# Designing a minibinder for prefoldin subunit beta

The target is an archaeal prefoldin subunit beta: MEMDKETQMEIGKLQMIEQKLQSVIMQKQNFQSNMLEVENAIIELKNAETAYKIVGNIMISSTKDDLNAELKEKKELFEEKIKTLEKQENKLKEDSKVIREKLEKLSPKNE

The starting binder is: GPPPVGILVYLDDDTAIGIPKRAPRSPEDALRMLAEIFGRQPARTPARRSIYARAVRDRPEVVAEELRRAQ

Co-folded model of the target and the binder:
Amino acid sequence: MEMDKETQMEIGKLQMIEQKLQSVIMQKQNFQSNMLEVENAIIELKNAETAYKIVGNIMISSTKDDLNAELKEKKELFEEKIKTLEKQENKLKEDSKVIREKLEKLSPKNE
Amino acid sequence: GPPPVGILVYLDDDTAIGIPKRAPRSPEDALRMLAEIFGRQPARTPARRSIYARAVRDRPEVVAEELRRAQ
């Protein structure tokens, strides 16, 4: 049956928020996975005698100290991105809650 | 089966670091280790070009000469 226009608009907003929430969660999980790989590389680098870096198609001479600094910098970048995505996730969850509460008031069988 | 000779970590789409788990025992062993470390290609980038990773796999004699000269 037909819903009123306000209910249709709020359902549309909720669908958009949930799509964005899924995207934010997926991005966060990707950065978390990348950060774990970097953390493992920092550990392995401490035990290694040498390490090699490739940029594009070129192997670049680099020291363990330089590579360690790059890995730590990348870890910090991933940590910042994860924090930002967590803030976005929490905001989207709160926005979704507000809309769900509004829909419950609007749609007790359209009366 | 044999333990992995090293790990590979990507910093971004074009940058990777290979970390051997042991010192190479000879120049030939170094080439084999590099080929295994960088020849494993987690498909993280659409451009799968790495001249040195491909050279280690396809042209090991050239890479061995470069490693000898770098020492």
């Amino acid at each position: 049956m037909e819903m009123d226009k306000e209910t249709q608009m709020e359902i549309g907003k909720l669908q958009m928020i949930e799509q964005k929430l899924q995207s934010v969660i997926m991005q966060k999980q990707n950065f978390q996975s990348n950060m774990l790989e970097v953390e493992n590389a920092i550990i392995e680098l401490k035990n290694a005698e040498t390490a090699y870096k490739i940029v594009g198609n070129i192997m670049i001479s680099s020291t363990k100290d330089d590579l360690n600094a790059e890995l730590k910098e990348k870890k910090e970048l991933f940590e910042e991105k994860i924090k930002t995505l967590e803030k976005q996730e929490n905001k989207l969850k709160e926005d979704s809650k507000v809309i769900r509460e509004k829909l419950e008031k609007l749609s007790p069988k359209n009366e | 089966g044999p333990p992995p000779v090293g790990i590979l970590v990507y910093l971004d789409d074009d940058t990777a670091i290979g970390i051997p788990k042991r010192a190479p025992r000879s120049p030939e062993d170094a080439l084999r280790m590099l080929a295994e470390i960088f020849g494993r290609q987690p498909a993280r980038t659409p451009a799968r070009r790495s001249i040195y990773a491909r050279a280690v796999r396809d042209r090991p004699e050239v890479v061995a000469e470069e490693l000898r000269r770098a020492q």

All structures and binding effects here are computed, and would need confirming by experiment.

## Step 1

Problem: Do the binder mutations I17->K, P20->S and R44->K strengthen or weaken the predicted complex?

Solution: They weaken it, leaving no reliable pose. I17 originally packs against target L67 and L71, P20 against Y52, and R44 forms a salt bridge with E37. Putting a charge between leucines is a plausible cost, though the mutations are not tested separately.

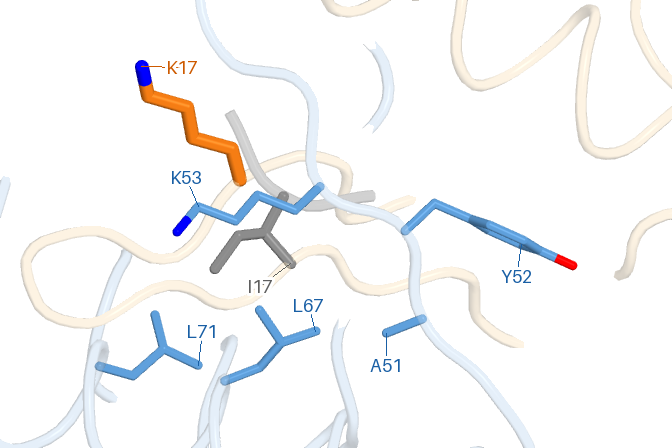
I17->K overlaid near target L67 and L71, with the old side chain gray, the new one orange and target residues blue. These views use one predicted model apiece and draw its polar contacts as dashes; the text counts only contacts that most of the models share.

## Step 2

Problem: Should I17->A alone bind worse than the baseline, our best design so far?

Solution: Yes, it is predicted to, and its placement is uncertain. Alanine is probably too short to replace isoleucine against target L67 and L71, suggesting that this position needs nonpolar bulk.

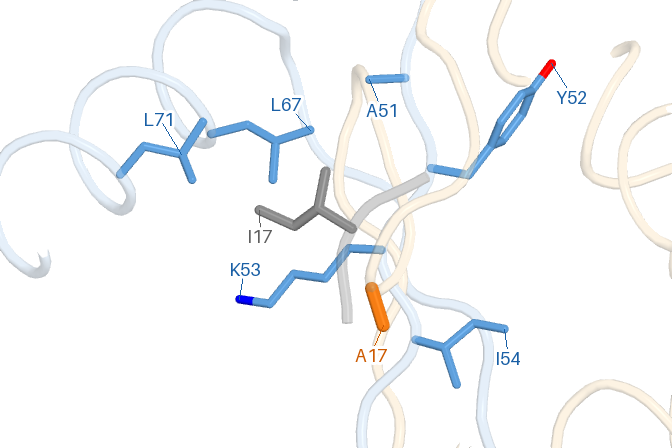
I17->A overlaid near target L67 and L71.

## Step 3

Problem: How do I17->P, I19->S and F38->Y affect the modelled bound state?

Solution: They destabilise it, and no convincing pose emerges. Baseline I19 rests on target A41, E44 and L45, and F38 on Y52 and I54. Serine offers little hydrophobic surface and proline at 17 could disrupt the binder's second strand, but either explanation is tentative.

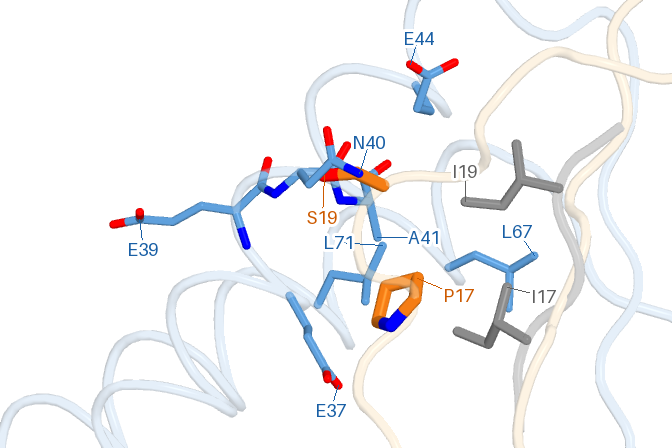
I19->S and I17->P overlaid near target A41, E44, L67 and L71.

## Step 4

Problem: Which way does T15->F shift predicted affinity?

Solution: Downward. Binder T15 lies against target K53, and with phenylalanine the complex cannot be modelled reliably. The ring may be too bulky here.

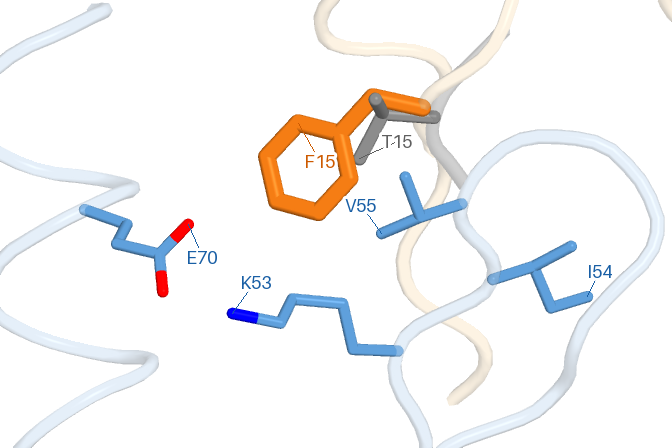
T15->F near target K53, V55 and E70.

## Step 5

Problem: With S50->H, is predicted binding tightened or loosened?

Solution: Seemingly neither. This position in the binder's second helix makes no lasting target contact with either side chain. The starting design remains the baseline.

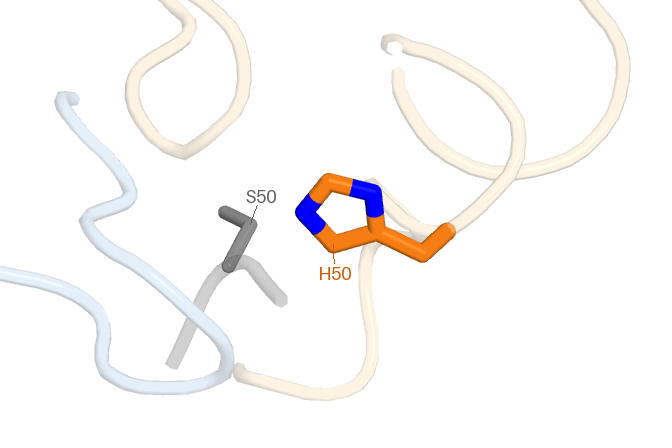
S50->H, with no target residue close enough to draw.

## Step 6

Problem: Do L11->V, D12->Y and L34->M strengthen or weaken the modelled complex?

Solution: They weaken it. In the baseline, L11 touches target E70 and hydrogen-bonds through its backbone to K74, D12 grazes K74, and L34 meets Y52. The variant has no dependable pose, so the responsible change is unclear.

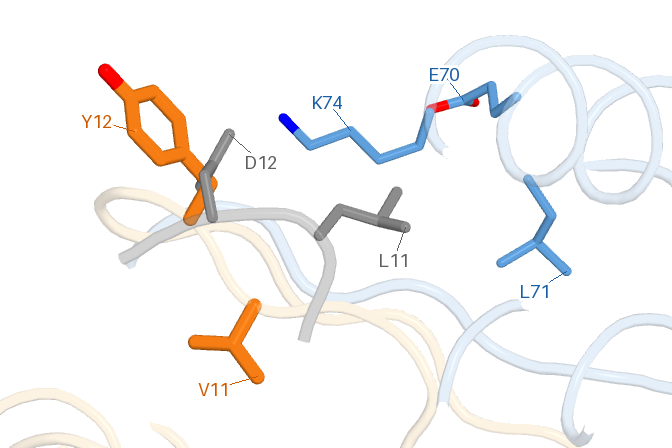
L11->V and D12->Y overlaid near target E70, L71 and K74.

## Step 7

Problem: Should E61->L bind worse than the baseline?

Solution: No, it is predicted to bind better, and becomes the new baseline. Binder loop residue E61 has no stable partner, whereas leucine packs against target N57. Binder A23, P24 and L34 also gain contacts with E49, Y52 and M59, respectively. A nonpolar residue may help this loop settle onto the target.

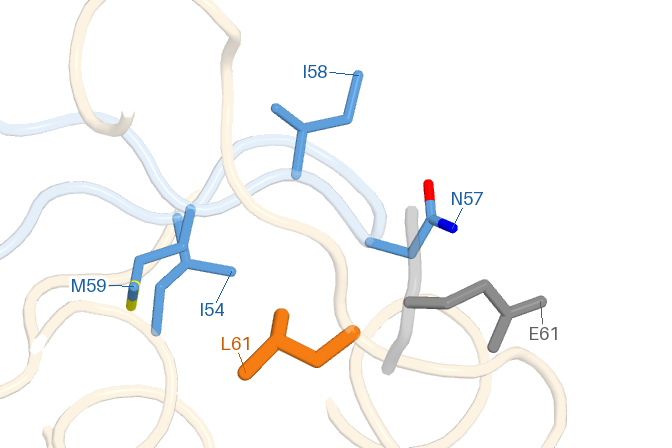
E61->L near target I54, N57 and M59.

## Step 8

Problem: What do V9->N, R48->K and A64->W do to the predicted bound state?

Solution: They greatly destabilise it, leaving no trustworthy pose. Baseline V9 contacts target E37, V38 and A41, R48 pairs with E37, and A64 bonds to M59's backbone while touching I60. Added polarity at 9, shorter reach at 48 or crowding at 64 could each contribute.

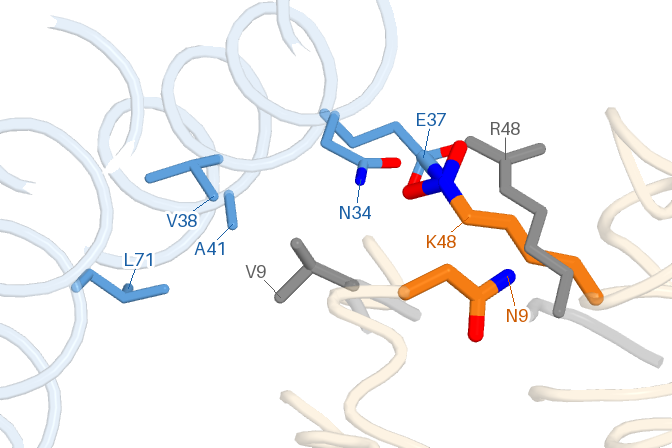
V9->N and R48->K near target E37, V38 and A41.

## Step 9

Problem: Which way do K21->A and L61->F move predicted affinity?

Solution: Downward. Alanine removes binder K21's salt bridge to target E44. Phenylalanine keeps the N57 contact and also reaches I54 and M59. The lost charge pair may outweigh that packing, or the ring may fit poorly.

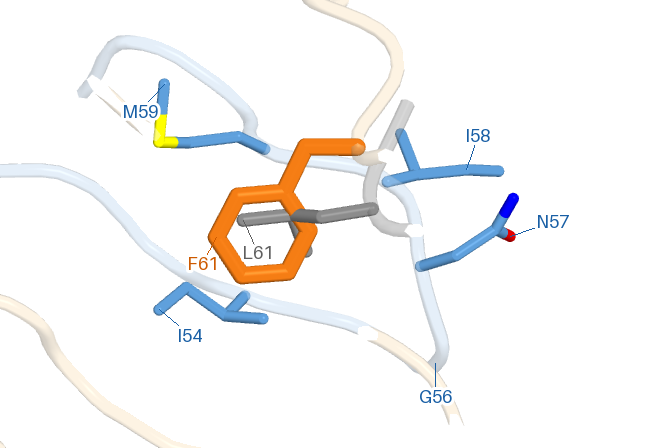
L61->F near target I54, N57 and M59.

## Step 10

Problem: With G18->A and P20->F, is modelled binding tightened or loosened?

Solution: Tightened, by the look of it, and both join the baseline. On the binder's second strand, A18 keeps the backbone bond to target Y52 and adds packing against I54. F20 retains the Y52 contact, reaches M59 and forms backbone bonds with E49 and T50.

Unlike proline, phenylalanine has a backbone NH to donate, which may extend the pairing between binder and target strands. The two mutations improve the prediction together, even though binder D14 loses its bond to target G56.

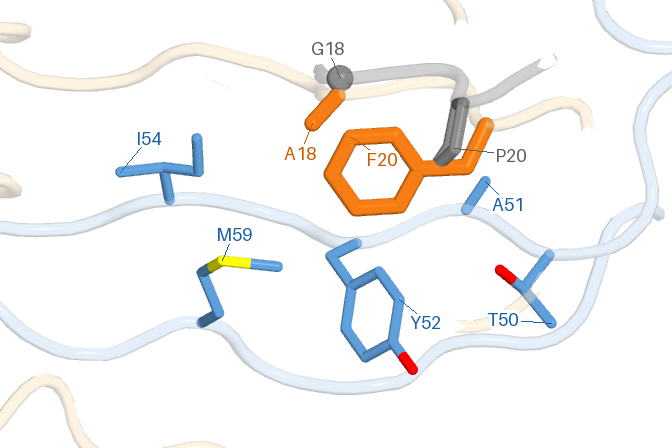
P20->F and G18->A near target T50, Y52, I54 and M59.

## Step 11

Problem: Does L11->Q strengthen or weaken the predicted complex?

Solution: It weakens it sharply. Glutamine still touches target K74 and gains a hydrogen bond to E70, but the backbone bond to K74 disappears, as does binder I7's contact with A41. The new polar bond apparently cannot make up for leucine's fit on the first strand.

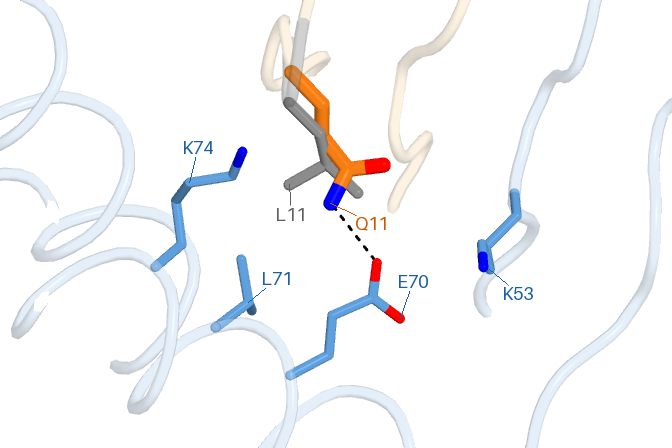
L11->Q near target E70, L71 and K74.

## Step 12

Problem: Should V9->A, Y10->A and R44->L bind worse than the baseline?

Solution: No, predicted binding improves, and all three carry forward. Position 9 trades target A41 and L71 for E37 while keeping V38. A10 makes a backbone hydrogen bond to E37, where tyrosine had no steady contact, and L44 gives up arginine's salt bridge to E37.

Elsewhere, binder D14 bonds to G56 again and T45 bonds to N34. Smaller side chains may let the first strand sit closer, though no single mutation can be credited.

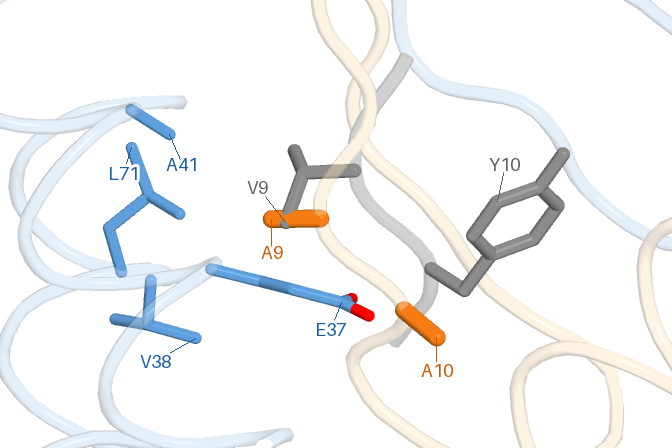
V9->A and Y10->A near target E37, V38, A41 and L71.

## Step 13

Problem: How does R59->N affect the modelled bound state?

Solution: It strongly destabilises it. Binder R59 packs against target N57, while the shorter asparagine finds no regular partner. Binder T45 and P46 also lose N34 and N30, so arginine may help position more than its own loop.

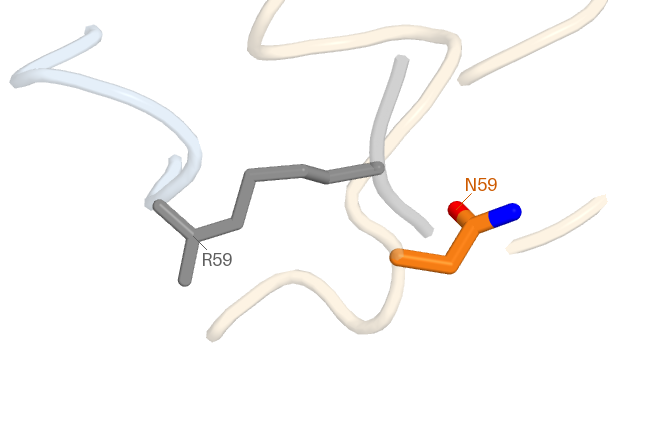
R59->N, with no target residue near enough to show.

## Step 14

Problem: In which direction do A16->I and I19->R shift predicted affinity?

Solution: Steeply downward, with no credible pose. Baseline A16 pairs with target I54's backbone, and I19 covers A41, E44 and L45. As in step 3, a polar replacement at 19 accompanies a loss, although added bulk at 16 could also matter.

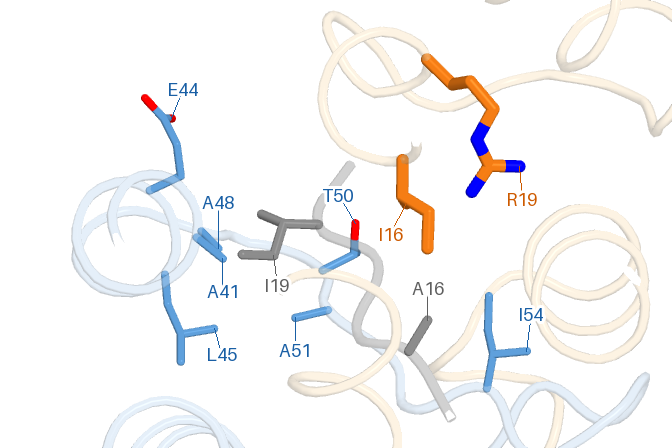
I19->R and A16->I overlaid near target A41, E44, L45 and I54.

## Step 15

Problem: With L11->F, A47->N and P60->Q, is predicted binding tightened or loosened?

Solution: Loosened considerably. F11 adds target V38, E70 and L71 to its K74 contact, and position 47 still only brushes N34. Q60 loses proline's backbone bond to N57, while binder T45 and P46 leave N34 and N30. The ring's broader packing apparently fails to offset these losses.

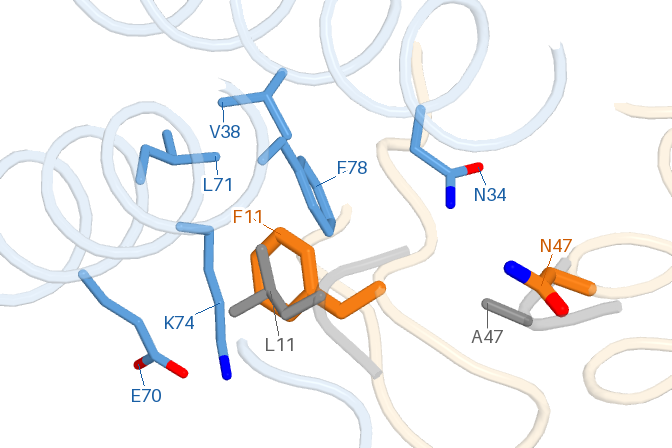
L11->F and A47->N near target N34, V38, L71 and K74.

## Step 16

Problem: Do L34->A, A55->V and R59->E strengthen or weaken the modelled complex?

Solution: They weaken it substantially. A34, in the binder's first helix, loses leucine's contacts with target I54 and M59. V55 only skims G56, while E59 keeps the N57 contact and adds a hydrogen bond to it. Lost hydrophobic packing is a plausible cause, but removing R59 also hurts on its own in step 13.

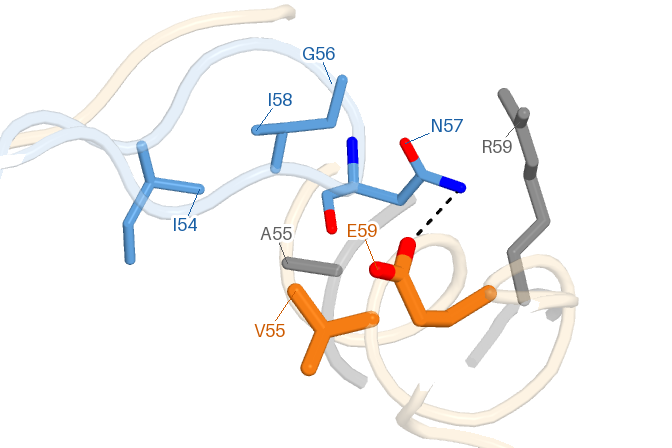
R59->E and A55->V near target I54, G56 and N57.

## What this target wants

The best design comes from step 12 and carries V9->A, Y10->A, G18->A, P20->F, R44->L and E61->L. It has a confidently modelled interface and is predicted to bind far better than the start.

Its sequence is: GPPPVGILAALDDDTAIAIFKRAPRSPEDALRMLAEIFGRQPALTPARRSIYARAVRDRPLVVAEELRRAQ

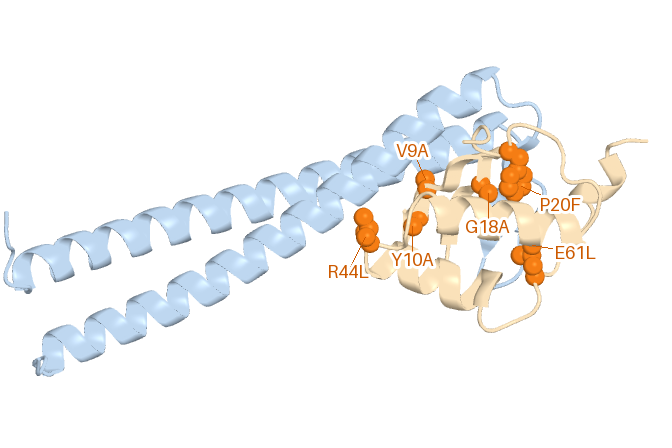
The final complex, with the target pale blue, the binder pale orange and changed side chains as orange spheres.

The predictions favor backbone pairing along both sides of the target's strand region: binder A16, A18 and F20 with target I54, Y52 and T50, and binder V62 and A64 with N57 and M59. They also favor hydrophobic side chains around it, with I17 and I19 against the target's helices, F20 over Y52 and M59, and leucines at 34 and 61 against M59.

Small residues at binder positions 9, 10 and 18 do well in combination with their accompanying mutations. The models prefer keeping L11 beside target K74, T15 beside K53 and R59 beside N57, and the best design retains R48's salt bridge to E37.

They disfavor shrinking 17 or 59, glutamine at 11 and phenylalanine at 15. Polar residues at 19 also look risky, though they appear only alongside other mutations. An extra local contact is not enough to justify a change when contacts elsewhere are lost.